User: The target is a CspA family cold shock protein from Micromonosporaceae: MQGTIANFDPETRSGSLLLDDGTPLAFGADAFNRSGLRLLRLGQRVTVESDATGVVWRVLIPGVA
The starting binder is a nanobody, numbered sequentially along its chain: QVQLVESGGGLVQAGGSLRLSCAASGSDDKPLFMGWYRQAPGKQRELVAVIFSGGFTHYADSVEGRSTISSDNAKNTVYLQLSSLKPEDTAVYYCNADAVSRSRSHGVESYWGQGTQVTVSS

Co-folded model of the target and the binder:
């Protein structure tokens, strides 16, 4: 699933995003830490991975390690 | 624990307006986003509007142009102004907030209010 970052707090390493279908999602530090990224910026396009319960498991930027 | 209390619902004639309020209490942390969902009898719960930390907003197509979501951070309160109401807007309106969880998982948690009834008569 793809979406756009709506906010990111580097102190808590948490944030939220809007999926392309209009669904708002929040993510915490564990999901962010699985990305291998140091930060996310407002408006950043991301790929979202969710677990079986629909909870965000990982956030990725396509083409960035 | 965050507690959400909705108010402002009621009976209104078609073409009228209502302002729904959602007050958040029980936590010092600002939610990552707050929003409104609604559920009419026999239908799935649907998003109405959301406001993200930082002020970005998004609206469902069904209410775009007829609704405004806003926040008052001093009162930890989010508002939904509905105008040009139609009988099909009749539903229970639920406030929702997602916030950083205080669990050891460093995750997020969703909070929901009990709902406020909006009834639009023809």
């Amino acid at each position: 699933m793809q979406g756009t970052i709506a906010n990111f707090d580097p102190e808590t390493r948490s944030g939220s995003l809007l999926l392309d279908d209009g669904t708002p999602l929040a993510f915490g530090a564990d999901a962010f830490n699985r990305s291998g990224l140091r930060l996310l910026r407002l408006g950043q396009r991301v790929t979202v991975e969710s677990d079986a319960t629909g909870v965000v498991w990982r956030v990725l930027i396509p083409g960035v390690a | 624990q965050v507690q959400l209390v909705e108010s402002g619902g009621g009976l209104v004639q078609a073409g009228g307006s209502l302002r729904l309020s959602c007050a958040a209490s029980g936590s010092d942390d600002k939610p990552l986003f707050m929003g409104w969902y609604r559920q009419a009898p026999g239908k799935q719960r649907e998003l109405v509007a959301v406001i993200f930390s930082g002020g970005f907003t998004h609206y469902a197509d069904s209410v775009e142009g007829r609704s405004t979501i806003s926040s008052d951070n001093a009162k930890n309160t989010v508002y939904l102004q509905l105008s040009s109401l139609k009988p099909e807007d009749t539903a229970v309106y639920y406030c929702n907030a997602d916030a950083v969880s205080r669990s050891r998982s460093h995750g997020v948690e969703s909070y929901w209010g009990q709902g406020t009834q909006v009834t639009v008569s023809s």
How does it sit?

Expert: It lies across the target's strands. In CDR1, Leu32 touches target Ser14, Gly15 and Ala26, and Phe33 covers Ser16 and Pro24 through Ala26. In CDR2, Phe52 spans target Ala6, Ser16 through Leu18, and Pro24. CDR3 reaches the target's helical Ala29 and Asp30. All structures here are computed, so every effect on binding is a prediction.

User: What would you expect P31I, F33Y and D98N to do to binding?

Expert: Probably strengthen it. Tyr33 keeps most of the old ring's contacts, and its added hydroxyl suits the exposed backbone of target Pro24, where a hydrogen bond forms. Asn98 only grazes target Ala26, which Asp98 rested against, and position 31 has no steady contact either way. The new bond may help, but the swaps share the credit and become the running best.

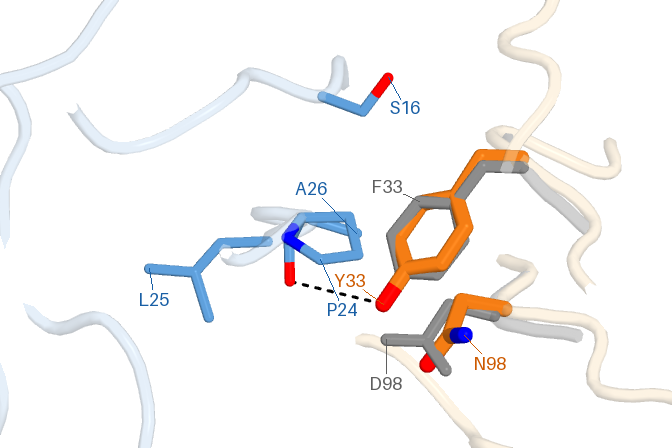
F33Y and D98N by target Ser16 and Pro24 through Ala26, with old side chains gray, new ones orange and target residues blue. Here and below, any dashes link polar atoms that lie close in one sampled model; the text follows the consensus of the predictions, so the two can differ.

User: Classify predicted binding after L32P, V50G and F52I: increased, decreased or unchanged?

Expert: Sharply decreased, with no reliable placement on the target. Proline lacks the backbone NH that Leu32 could offer target Ser16, glycine removes the side chain against target Pro24, and isoleucine replaces Phe52's broad ring. Any of these could be responsible.

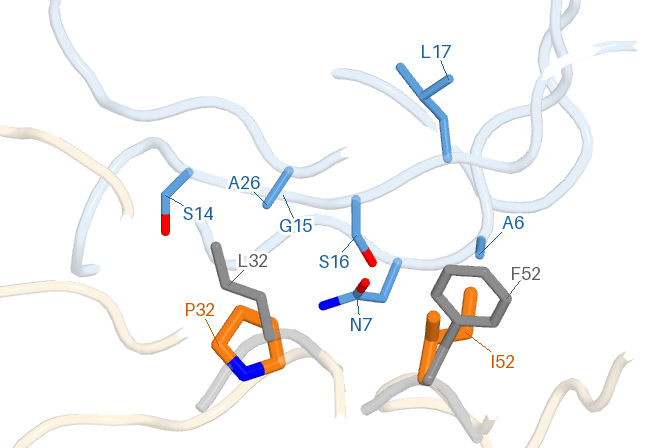
F52I and L32P, overlaid on the earlier pose, near target Ala6, Ser16 and Ala26.

User: Could Y33L, N98L and S105P cost the binder some grip?

Expert: Yes, the predicted grip loosens. Leu98 settles against target Leu25 and Ala26, but Leu33 merely brushes the strands and loses the Pro24 bond. Pro105 gives up a faint touch on target Asp30, and binder Leu32 loses its bond to Ser16. The added packing apparently cannot compensate.

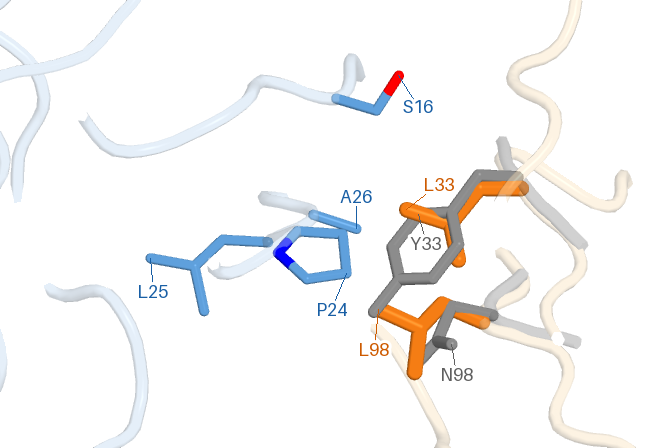
Y33L and N98L beside target Ser16, Pro24, Leu25 and Ala26.

User: Claim: with Y33F, H58G, S103Y and G107D, binding about equals the running best. True or false?

Expert: False; it is predicted to be worse. Phe33 cannot make the hydroxyl's bond, Gly58 abandons target Leu18 and Gly22, and Tyr103 finds no steady partner. Asp107 puts a negative charge near target Asp30, where repulsion is plausible.

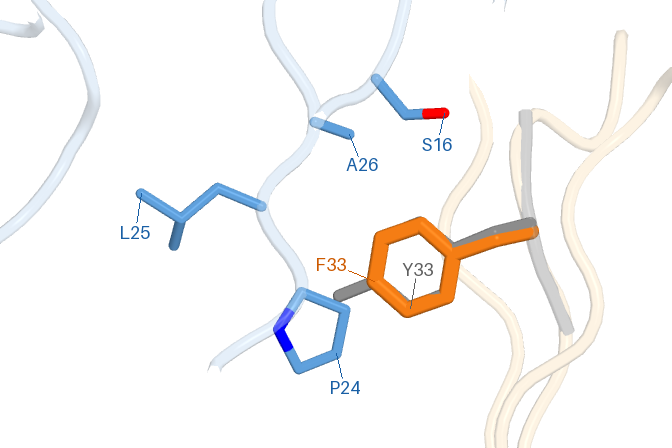
Y33F against target Ser16, Pro24, Leu25 and Ala26.

User: What should L32F, S53V, R102F and S105D do?

Expert: Probably weaken binding greatly. Phe32 reaches target Asn7 and Asp9 but loses Ala26 and the Ser16 backbone bond, suggesting the ring fits differently from leucine. Val53 has less contact with target Asn7 than serine had. Positions 102 and 105 still only skim the target.

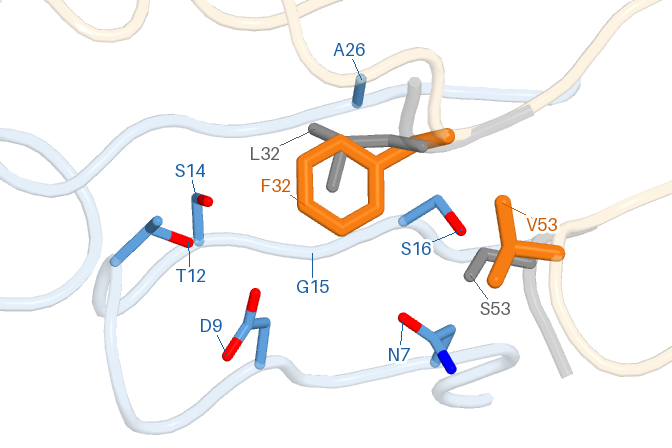
L32F and S53V near target Asn7, Asp9, Ser14 and Ser16.

User: How would you classify predicted binding with K30L, F52L and S53P?

Expert: Decreased. Leu52 no longer reaches target Pro24, perhaps because it covers less surface than a ring. Leu30 still touches target Asp9 but offers no complementary charge, while Pro53 keeps the contact with Asn7.

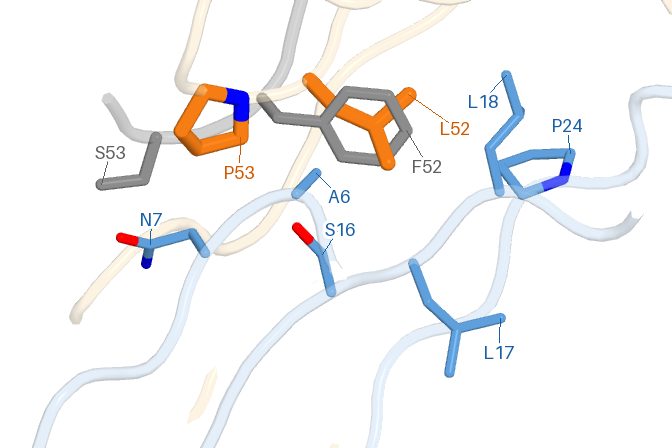
F52L and S53P near target Asn7, Leu18 and Pro24.

User: Might D29F, F56M, H106T and G107H loosen the grip?

Expert: No, the predicted grip tightens, making this the running best. His106 has no steady contact by this stage, whereas Thr106 bonds backbone to backbone with target Asp30, which His107 grazes. Binder Ser105 gains bonds to target Thr12 and Ala29. Flexible Met56 adds target Ala6 to its Leu18 contact, and position 29 stays off the interface. A better seated CDR3 is one likely contributor.

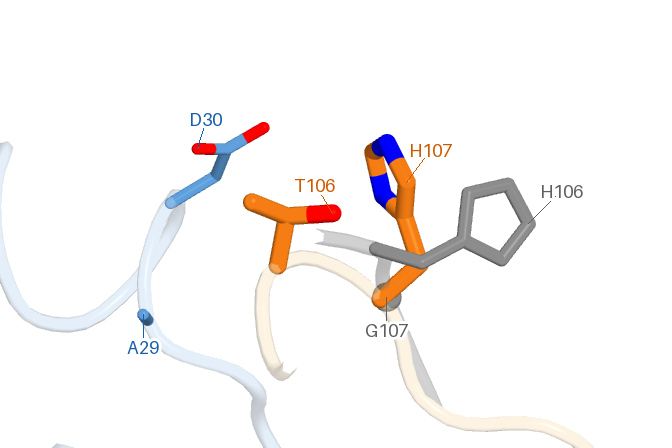
H106T and G107H beside target Ala29 and Asp30.

User: True or false: V50T, F52Y and V108L leave binding about the same?

Expert: False; the variant is modelled to bind worse. Thr50 and Tyr52 keep their predecessors' contacts, but bring hydroxyls to a largely nonpolar patch around target Pro24 and Leu18. Leu108 adds target Gly28, while binder Thr106 loses its Asp30 backbone bond. Either the polarity or the lost bond could matter.

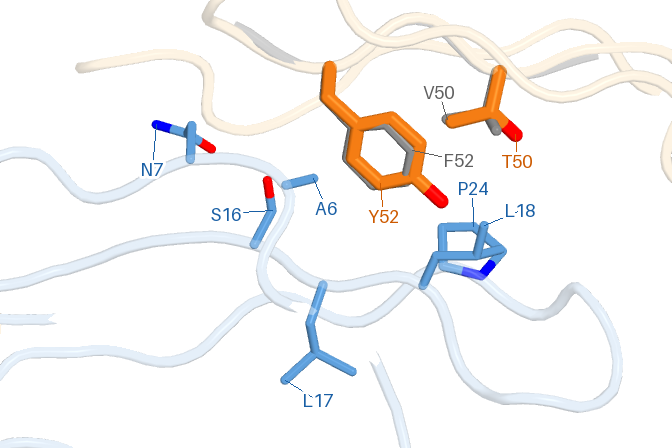
F52Y and V50T near target Ala6, Leu18 and Pro24.

User: What do you expect from Y33R, H58Y and T106I?

Expert: Probably far weaker binding, and no dependable pose emerges. Arginine brings charge where Tyr33 lay on target Pro24 through Ala26. Tyrosine adds bulk by target Leu18, and isoleucine removes a hydroxyl near Asp30. The cause cannot be singled out.

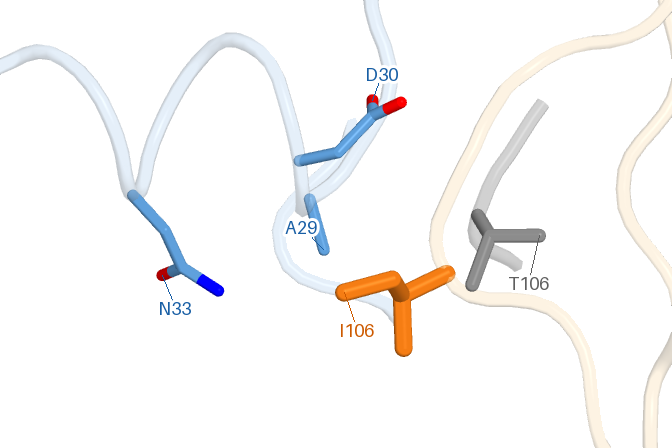
T106I near target Ala29, Asp30 and Asn33.

User: Is predicted binding increased, decreased or unchanged by Y33S, F52L and R102G?

Expert: Greatly decreased, again without a trustworthy pose. Both binder rings that met target Pro24 are gone, which plausibly strips away too much packing. Arg102 had only brushed target Glu11 and Thr12.

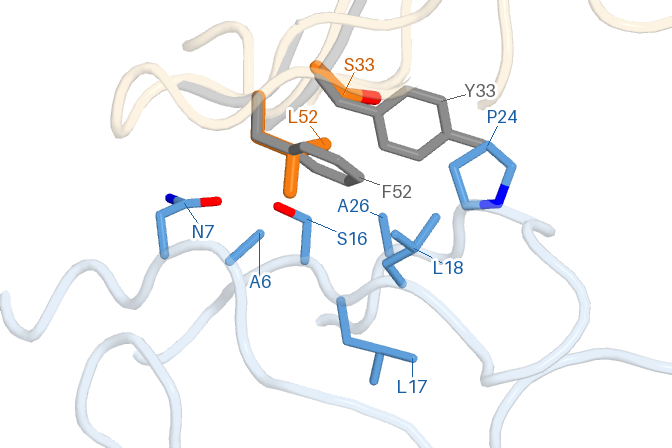
F52L and Y33S, overlaid on the earlier pose, near target Ser16, Leu18 and Pro24.

User: Could Y33L, T106S and H107Y cost some grip?

Expert: No, the predicted grip stays about as before, and the running best stands. Leu33 loses the hydrogen bond but rests on target Pro24 and Leu25. Ser106 makes backbone bonds with target Ala29 and Asp30, Tyr107 grazes Gly28, and binder Leu47 and Asn98 gain packing. Tyr33's bond thus seems dispensable in this setting.

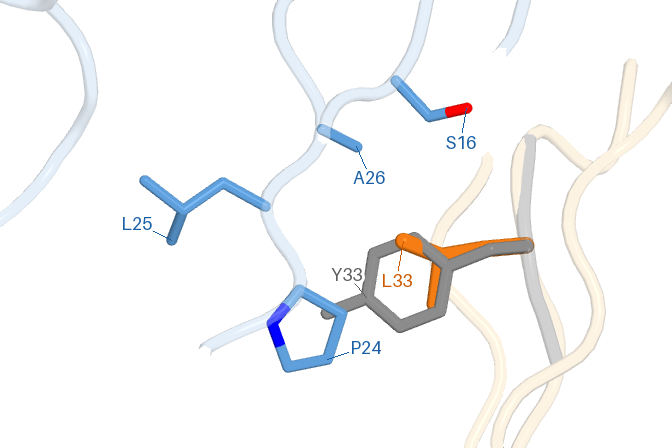
Y33L against target Ser16, Pro24, Leu25 and Ala26.

User: Claim: the M34I, S53A and S101P variant binds about as well as the running best. True?

Expert: False; it is predicted to bind better and takes over. Ala53 touches target Asn7 as serine did, and positions 34 and 101 have no steady contact before or after. The contacts don't explain the gain, though proline might stiffen CDR3.

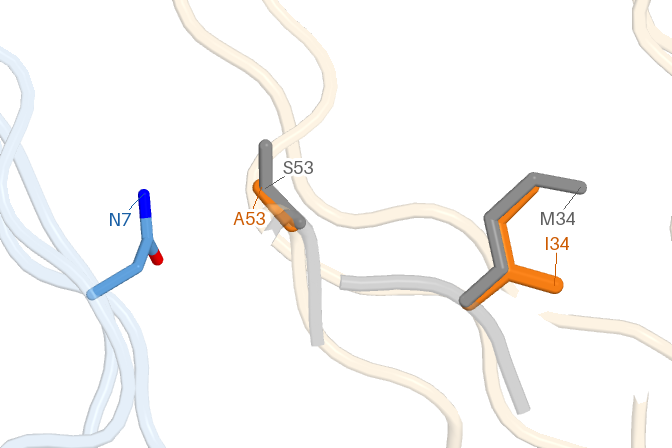
S53A and M34I, with target Asn7.

User: What might L32I, F52N, H58N and V100Y do?

Expert: Probably weaken binding severely; no convincing pose is found. Polar asparagines replace the rings on target Leu18, a poor match for that greasy side chain. Ile32 branches closer to the backbone that bonded target Ser16, and Tyr100 adds bulk where valine met Thr12 and Ser14.

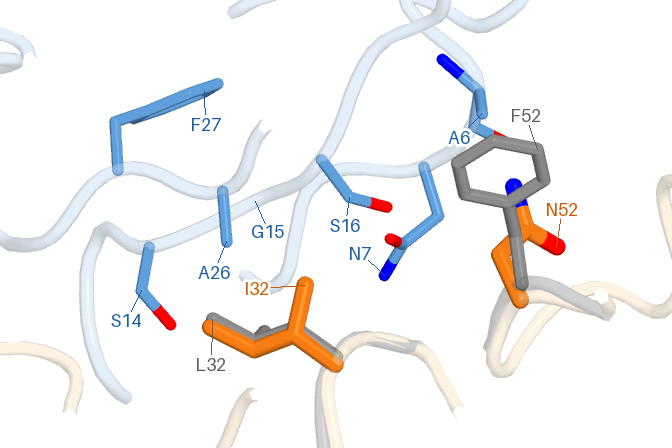
L32I and F52N, overlaid on the earlier pose, near target Ala6, Ser14 and Ser16.

User: Classify the predicted effect of F52M, A53Y, N98Y and V100H on binding.

Expert: A large decrease, which the contacts don't explain. Met52 and Tyr53 keep the old partners, Tyr98 presses closer to target Ala26, and His100 adds a hydrogen bond to target Ser14. Touching the same residues need not mean fitting them as well.

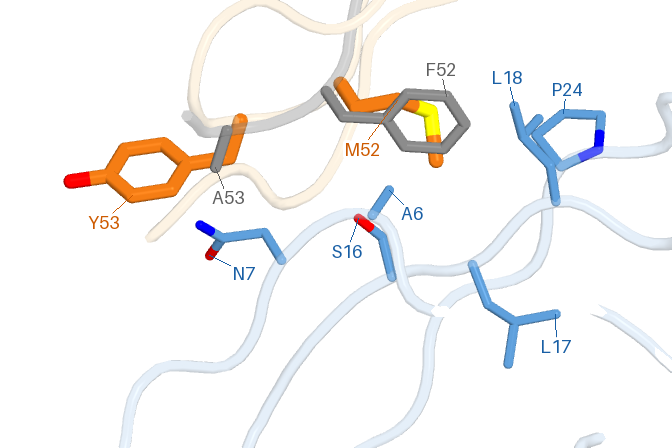
F52M and A53Y near target Asn7, Leu18 and Pro24.

User: Could F52L, S105G and T106V weaken the hold?

Expert: Yes, the modelled hold loosens. Leu52 again misses target Pro24, and Gly105 loses serine's bonds to target Thr12 and Ala29. Val106 preserves threonine's backbone bonds, so the other two swaps are likelier causes.

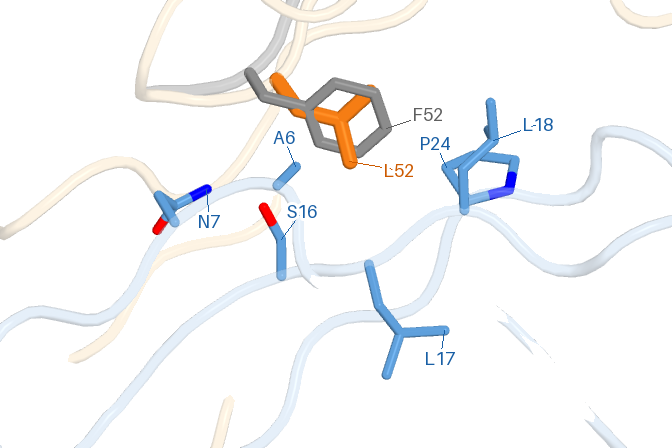
F52L near target Ser16, Leu18 and Pro24.

User: True or false: K30R, F52Y, V100I and S105L roughly match the running best?

Expert: False; predicted binding is far worse. Arg30 forms a salt bridge with target Asp9, and Tyr52 bonds to the Leu17 backbone but leaves Leu18. Ile100 loses target Thr12, Leu105 loses the bond to it, and binder Thr106 loses both backbone bonds. Unseating CDR3 may outweigh the new polar contacts.

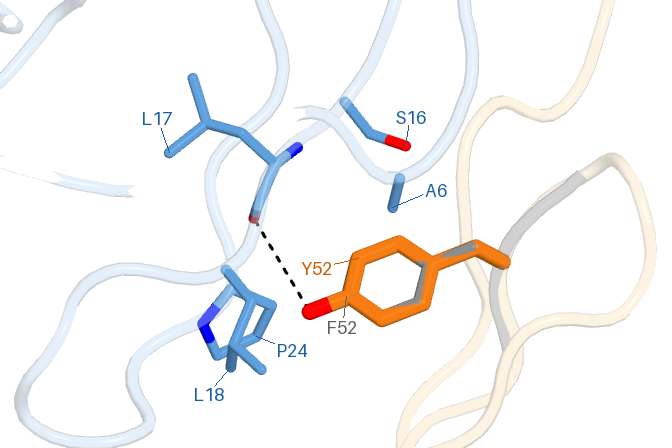
F52Y near target Leu17, Leu18 and Pro24.

User: What would you expect of N98Y, V100G and S105R?

Expert: Probably much weaker binding. Tyr98 gains packing on target Ala26, but Gly100 gives up Thr12 and Ser14, and Arg105 loses all of serine's steady contacts. The long arginine may not fit between target Thr12 and Ala29.

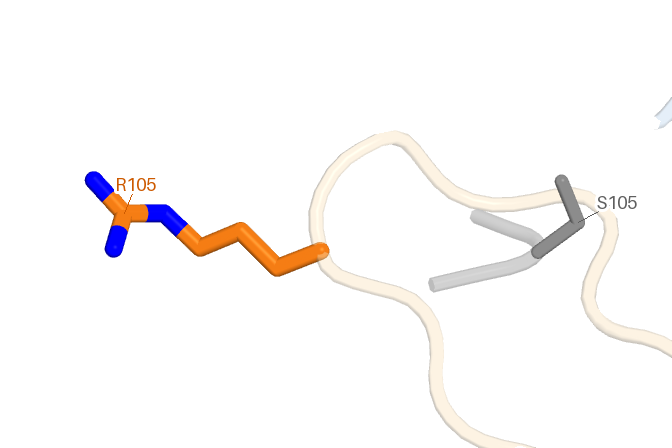
S105R, with the old binder overlaid on the new pose and no target residue close enough to draw.

User: Which design comes out best?

Expert: The one carrying P31I, F33Y and D98N, then D29F, F56M, H106T and G107H, then M34I, S53A and S101P. It is predicted to bind far better than the start, with a confidently modelled interface.

Its sequence is: QVQLVESGGGLVQAGGSLRLSCAASGSDFKILYIGWYRQAPGKQRELVAVIFAGGMTHYADSVEGRSTISSDNAKNTVYLQLSSLKPEDTAVYYCNANAVPRSRSTHVESYWGQGTQVTVSS

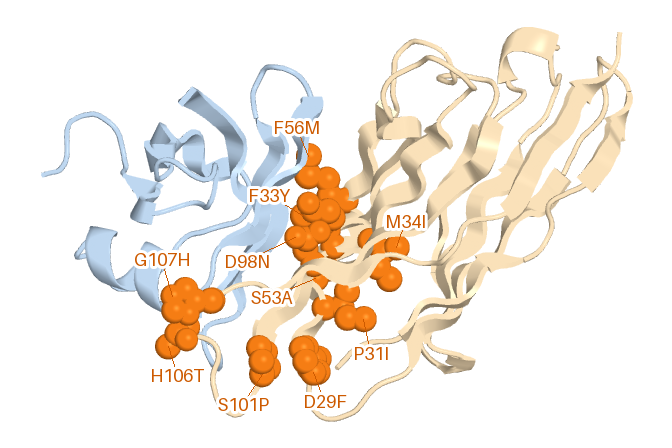
The final complex, with the target pale blue, the binder pale orange and side chains changed from the start as orange spheres.

User: What does this target want from a binder?

Expert: The predictions favor nonpolar cover over its strands, though no step isolates a single swap. Binder Phe52 is central: every variant replacing it fares worse. Val50, Met56 and His58 surround it on target Pro24, Ala6 and Leu18. Leu32 supplies packing and a backbone bond to target Ser16. Position 33 suits tyrosine, with leucine tolerated in one combination, and 53 suits a small residue by target Asn7.

In CDR3, the predictions favor compact Val100 by target Thr12 and Ser14, Val108 by Ala26 and Phe27, and small Ser105 and Thr106 bonding to the backbone at Thr12, Ala29 and Asp30. In the final model, binder Arg102 also pairs with target Glu11, and His107 bonds to Asp30.

They argue against shrinking both rings at 33 and 52, adding polarity at 52, replacing Ser105, or placing an acid near target Asp30. A salt bridge from binder position 30 to target Asp9 appears only in variants predicted to bind worse, so an attractive extra contact is no substitute for overall fit.